The target is phosphopantetheine adenylyltransferase from Moorella thermoacetica, an enzyme of coenzyme A biosynthesis. The site consists of an exposed β-strand, flanking helices with hydrophobic side chains, and neighboring loops.

Target sequence: MKVAVYPGTFDPITNGHLDIIRRAVSIFDRVVVGVAADNYKKTLFSLEERVELVRTVTRDIPGVTVKSFSGLLVDFARREEAVAIVRGLRAVSDFEYEFQMSIMNKKLASDLETVFLMTATEYSFLSSSIIRQAASLGGCIHGLVPPEVERVLLKRYGFL

Starting minibinder, 82 residues: HIPYRFRTRLNEEFLRELFDFFSRARRRAKRRGLPVNVAQFLNFEGDDVIVRVLYESPDREEFLRAYRRFLKRYGISFEIVR

Here is the predicted structure of the unmutated complex.
């Protein structure tokens, strides 16, 4: 049984994130989507809201579980008995940060593998930040996020 | 389904160039309208790194020729693993 963790803030989860999750479950028997508690920056959605949105949109994907975590990612991965951490890459420019994080995680958990998945072309510029910005200005986000996320964003900003 | 594996000394500059290589291979396939999927697996073992790659595209043979040439510049050859 091979378990991987896919960490993120997911504020909110996007179709780019779903693409990575679906590809990860084709590689691993179980993927734990780890929703990080963000203590340094305000998020649009509370931790509970972000977890629930991820659960809702992944409900029909076999092999996915959703949990929140705080503290070191490697400690979370050990608690979940994961053999790998999944990271998405939108562009090579993200590599330096992800590489440094991989080396740090290796020092803390030598048996933990890092798996990089390149995002699908249609999601290469997609981030939660861009989605939040577009939604806040009344821009069309249809097709970039799951329908439930689109609805919640529109309601939050008073366009629904 | 992770068929191409090698082990080498951990070297950040080499790994950056390797990921650039994968990115270029992906872009080349996309420009030709080919479906392409690339996943890179890294395992750090002491001073070494084990690298495996999953490359799924109709241009797989072209990718393999380029990959062998790229790695040869660094004195590396890979194993085909099933």
């Amino acid at each position: 049984m091979k378990v991987a963790v896919y960490p993120g803030t997911f504020d909110p989860i996007t179709n780019g994130h779903l693409d990575i999750i679906r590809r990860a479950v084709s590689i691993f028997d179980r993927v734990v989507v780890g929703v990080a508690a963000d203590n340094y920056k305000k998020t649009l959605f509370s931790l509970e809201e972000r977890v629930e949105l991820v659960r809702t949109v992944t409900r029909d994907i076999p092999g996915v579980t959703v949990k929140s975590f705080s503290g070191l990612l490697v400690d979370f991965a050990r608690r979940e008995e994961a053999v790998a951490i999944v990271r998405g890459l939108r562009a090579v420019s993200d590599f330096e940060y992800e590489f440094q994080m991989s080396i740090m995680n290796k020092k803390l958990a030598s048996d933990l593998e890092t798996v990089f998945l390149m995002t699908a072309t249609e999601y290469s510029f997609l981030s939660s930040s861009i989605i939040r910005q577009a939604a806040s200005l009344g821009g069309c986000i249809h097709g970039l996020v799951p329908p439930e996320v689109e609805r919640v964003l529109l309601k939050r900003y008073g366009f629904l | 389904h992770i068929p191409y594996r090698f082990r080498t000394r951990l070297n950040e500059e080499f790994l950056r160039e390797l990921f650039d290589f994968f990115s270029r291979a992906r872009r080349r396939a996309k420009r030709r309208g080919l479906p392409v999927n690339v996943a890179q697996f890294l395992n750090f073992e002491g001073d070494d790194v084990i690298v495996r790659v999953l490359y799924e595209s109709p241009d797989r043979e072209e990718f393999l020729r380029a990959y062998r040439r790229f790695l040869k510049r660094y004195g590396i050859s890979f194993e085909i693993v099933r």

Initially, the binder's second strand pairs with the target through backbone hydrogen bonds from Gln40 and Leu42 to target Phe116 and Thr114, respectively, while its first helix covers target Phe95 and Phe99. All structures and binding effects described here are computed, not measured. Each variant alters the current lead, at first the starting design, and is compared with it.

The change p.Phe22Leu is computed to be favorable and is carried forward. Neither side chain at this first-helix position contacts the target steadily. Binder Asp20 gains packing against target Val92, and binder Leu42 against target Phe99, so the benefit may be indirect.

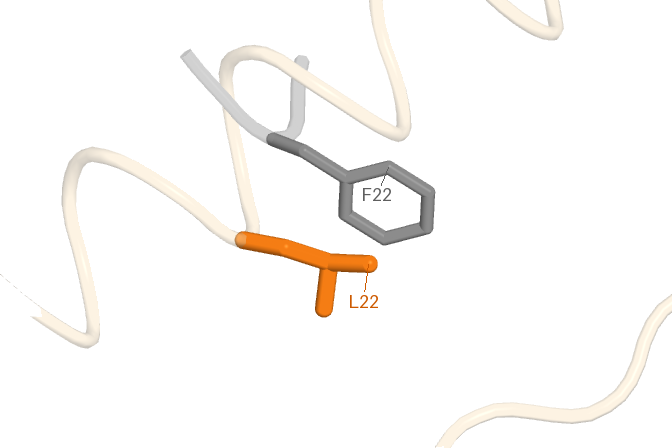
Binder p.Phe22Leu, with the old side chain gray and the new orange; target residues, blue in close-ups, are too distant to appear here. In every panel, a dashed line is a polar contact in that particular model; a bond that most other predictions lack is treated as absent in the text.

For p.Phe19Ile, also in the first helix, the predicted effect is negative, and the current lead stands. Isoleucine keeps the contacts with target Leu89, Phe95 and Met118 but loses Phe116, suggesting that it fills this hydrophobic patch less fully. The hydrogen bond from binder Glu12 to target Gln100 also disappears.

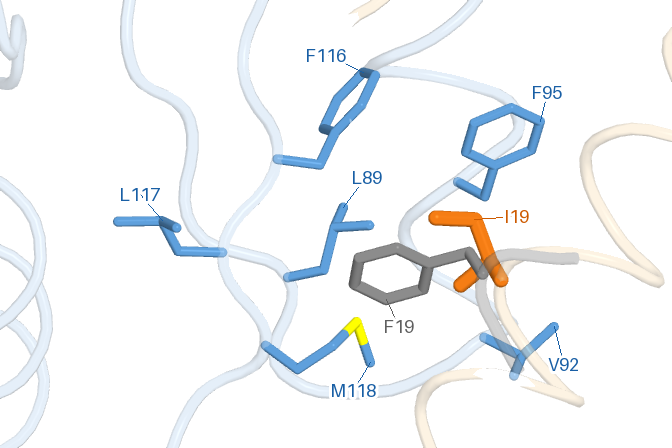
Binder p.Phe19Ile beside target Leu89, Phe95, Phe116 and Met118.

In the second strand, p.Phe44Leu is predicted to be severely damaging and is dropped. The phenylalanine lies against target Phe99, Ser102, Ile103 and Lys106. The variant cannot be placed reliably on the target, so its contacts are unknown, but the broad ring plausibly anchors this end of the interface.

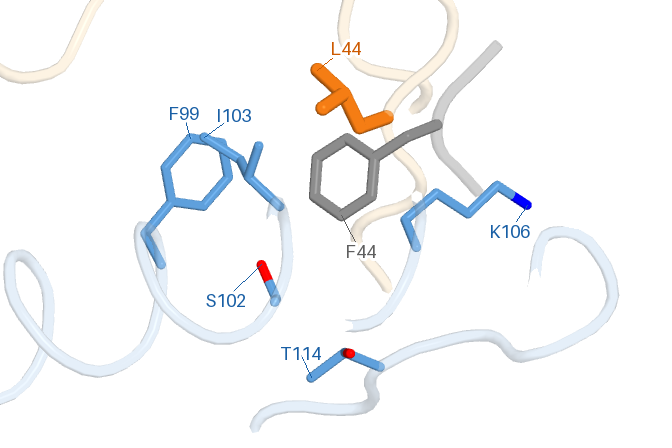
Binder p.Phe44Leu with target Phe99, Ser102, Ile103 and Lys106.

The variant p.Lys30Glu is computed to be strongly favorable and becomes the current lead. Lysine, late in the first helix, has no stable partner, whereas glutamate hydrogen-bonds to the backbone and side chain of target Thr121. A carboxylate can accept bonds from both amide and hydroxyl groups, which probably explains the gain.

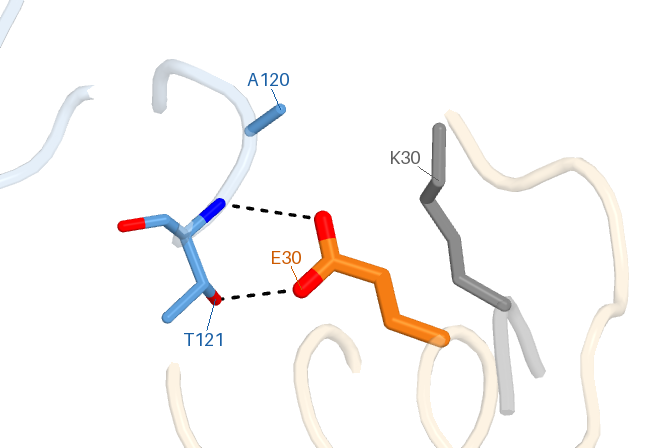
Binder p.Lys30Glu near target Ala120 and Thr121.

The predicted effect of p.Phe19Val/p.Phe41Met is positive, and both changes are kept. Valine loses target Phe116 but retains the rest of its patch, while methionine, in the second strand, preserves contacts with target Ile27, Glu113 and Val115. A new backbone hydrogen bond between binder Val38 and target Met118 may help by extending the strand pairing, though neither change can be credited alone.

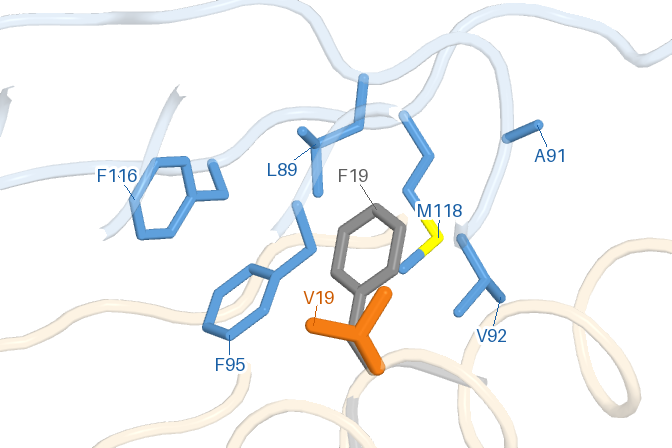
Binder p.Phe19Val amid target Leu89, Val92, Phe95, Phe116 and Met118.

Together, p.Glu30Pro/p.Leu54Tyr are computed to be highly unfavorable and are discarded. Tyrosine in the third strand meets target Ile27 as leucine does, but proline forfeits the hydrogen bonds to target Thr121. That loss, perhaps with helix distortion, is a likely cause, although tyrosine may contribute.

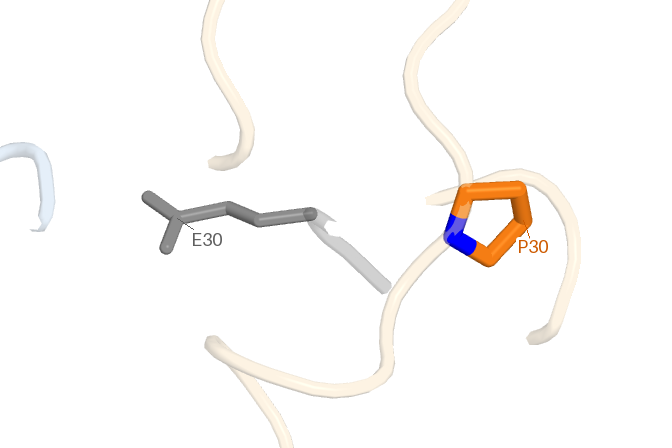
Binder p.Glu30Pro, with the old binder superimposed on the new pose and no target residue near enough to show.

The pair p.Pro3Tyr/p.Arg26Phe is predicted to be advantageous and enters the current lead. In the first strand, tyrosine only grazes target Ile27, where proline has no steady contact. In the first helix, arginine's hydrogen bonds to target Thr119 and Thr121 give way to ring packing against target Arg23, Met118, Thr119 and Ala120. Burying this surface may be useful, but the changes are not tested separately.

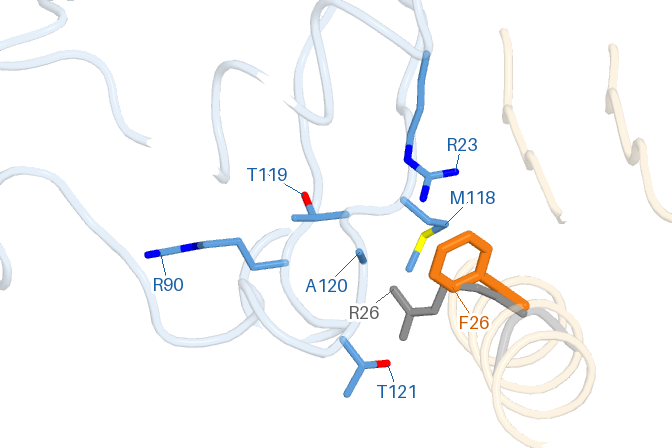
Binder p.Arg26Phe with target Arg23, Met118, Thr119 and Ala120.

With p.Leu15Phe/p.Leu42Ser, the predicted effect is negative, and neither change is kept. First-helix position 15 contacts target Phe95 and Phe99 with either side chain. Serine, however, lacks leucine's packing against target Phe116 and its backbone bond to target Thr114, suggesting that a small polar residue supports the paired strand poorly.

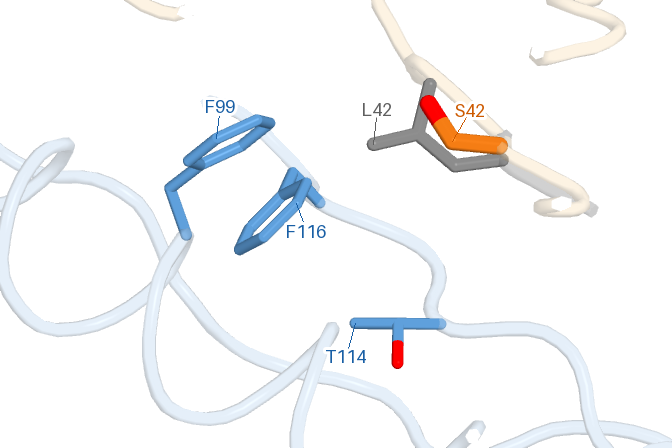
Binder p.Leu42Ser beside target Phe99, Thr114 and Phe116.

The loop change p.Leu10Glu is predicted to be tolerated, without benefit, and is not adopted. Both residues rest against target Phe99, so glutamate's methylene groups may suffice for this contact.

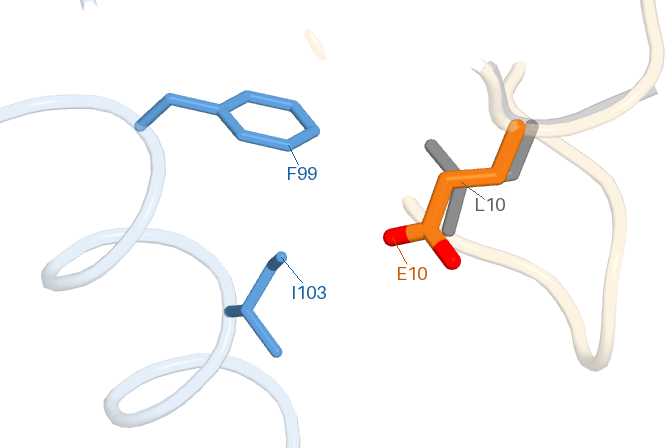
Binder p.Leu10Glu near target Phe99 and Ile103.

The variant p.Arg27Ile/p.Phe44Ile is computed to be unfavorable and is set aside. In the first helix, arginine hydrogen-bonds to target Thr121 and the backbone of target Arg90 and Thr119, whereas isoleucine merely brushes Thr121. Binder Ile44 retains target Ile103 and Lys106 but loses Phe99 and Ser102. Either loss could matter, and the latter fits a preference for a ring at position 44.

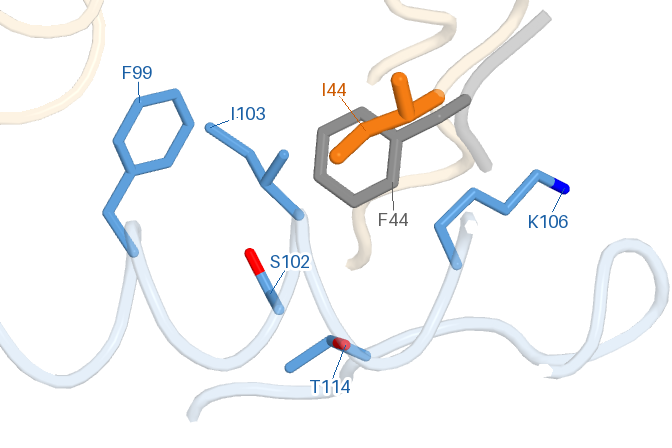
Binder p.Phe44Ile with target Phe99, Ser102, Ile103 and Lys106.

For p.Phe26Glu, the predicted effect is strongly negative, so phenylalanine stays. Glutamate forms a salt bridge with target Arg23, but packing against target Met118, Thr119 and Ala120 vanishes and the binder shifts. Charge pairing apparently cannot replace the ring's coverage.

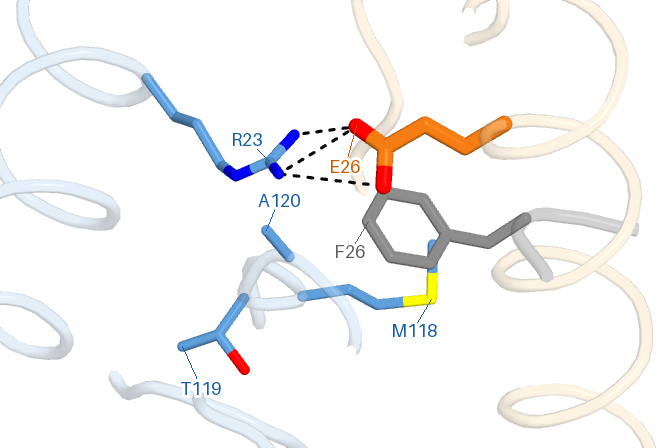
Binder p.Phe26Glu beside target Arg23, Met118, Thr119 and Ala120.

The first-helix change p.Asp20Leu is computed to be neutral, leaving the current lead unchanged. Both side chains touch target Val92, and the added hydrophobicity brings no new contact.

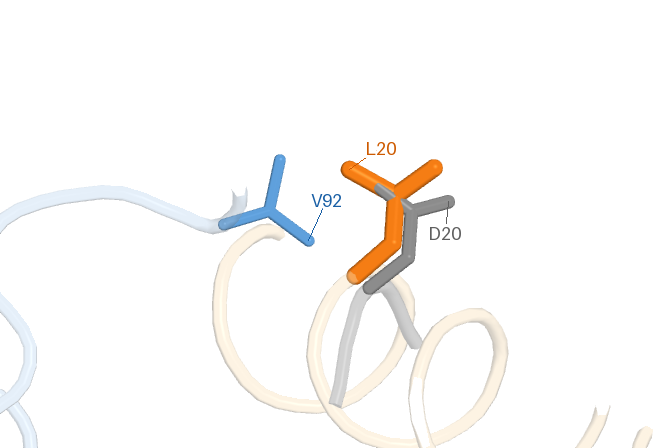
Binder p.Asp20Leu next to target Val92.

The combination p.Val19Phe/p.Arg27Glu is predicted to be tolerated, with no net gain, and is not retained. Phenylalanine adds target Met118 to valine's contacts, while glutamate gives up arginine's hydrogen bonds and scarcely reaches target Thr121. The effects may cancel, or both may be small.

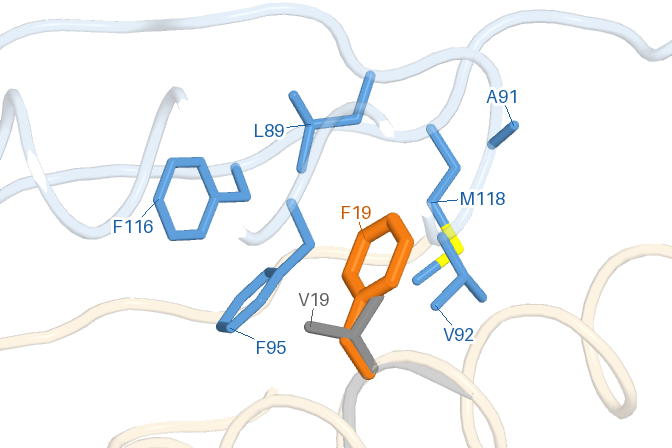
Binder p.Val19Phe amid target Leu89, Val92, Phe95 and Met118.

The variant p.Val19Phe/p.Ser23Leu is predicted to be advantageous and becomes the current lead. Phenylalanine again reaches target Met118. One helical turn away, leucine keeps serine's contact with that methionine and adds target Ala91. The pair plausibly forms a more continuous hydrophobic face, although leucine is not tested alone.

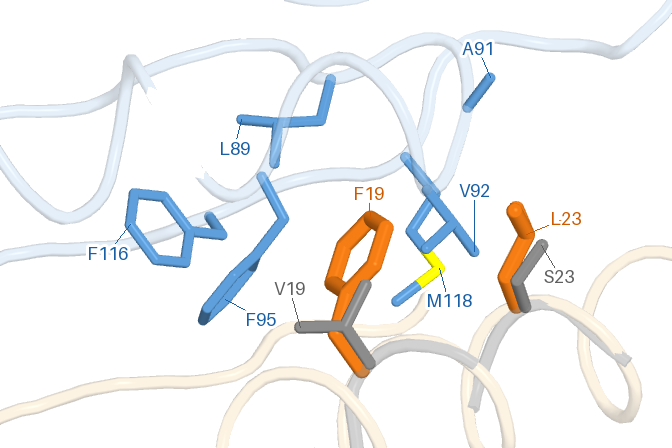
Binder p.Val19Phe/p.Ser23Leu with target Leu89, Ala91, Val92, Phe95 and Met118.

The pair p.Phe19Ile/p.Asn37Trp is computed to be strongly unfavorable and is rejected. Isoleucine loses target Met118. In the second strand, tryptophan still lies against target Arg23 and bonds to target Ser26, but lacks asparagine's hydrogen bonds to that arginine. Isoleucine alone is unfavorable in an earlier background, so both changes may contribute.

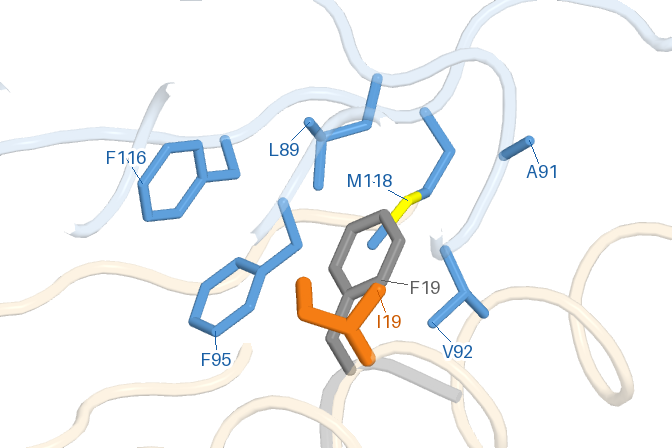
Binder p.Phe19Ile near target Leu89, Val92, Phe95 and Met118.

The best design overall carries p.Pro3Tyr/p.Phe22Leu/p.Ser23Leu/p.Arg26Phe/p.Lys30Glu/p.Phe41Met, with position 19 back to phenylalanine. It is computed to be far more favorable than the start, and its interface is modelled with confidence.

Final sequence: HIYYRFRTRLNEEFLRELFDFLLRAFRRAERRGLPVNVAQMLNFEGDDVIVRVLYESPDREEFLRAYRRFLKRYGISFEIVR

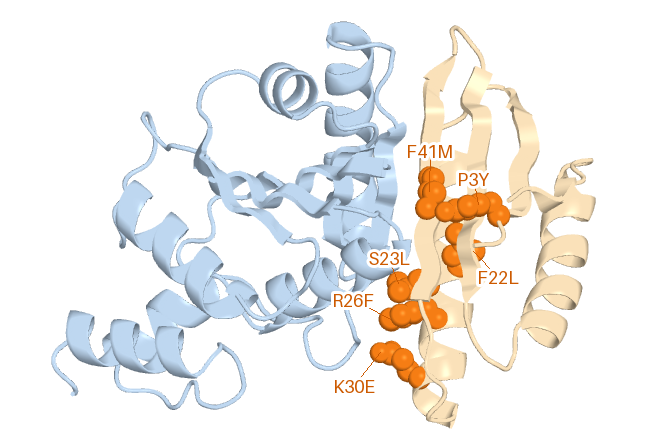
The final complex, with the target pale blue, the binder pale orange and side chains that differ from the start as orange spheres.

Against this target, the predictions favor a binder strand paired with target Thr114 and Phe116, bearing hydrophobic Leu42, aromatic Phe44 against the target helix from Phe99 to Lys106, and probably polar Asn37 beside target Arg23. On the binder helix, they favor hydrophobic residues at 19 and 23, a ring at 26 over target Met118 to Ala120, and a hydrogen-bond acceptor such as Glu30 facing target Thr121. Binder positions 10 and 20 appear more permissive. The predictions argue against leucine at binder position 44, glutamate at 26 and isoleucine at 19, although valine there is accepted alongside Met41. On the weaker evidence of paired changes, they also disfavor binder Pro30, Trp37, Ser42 and Ile44.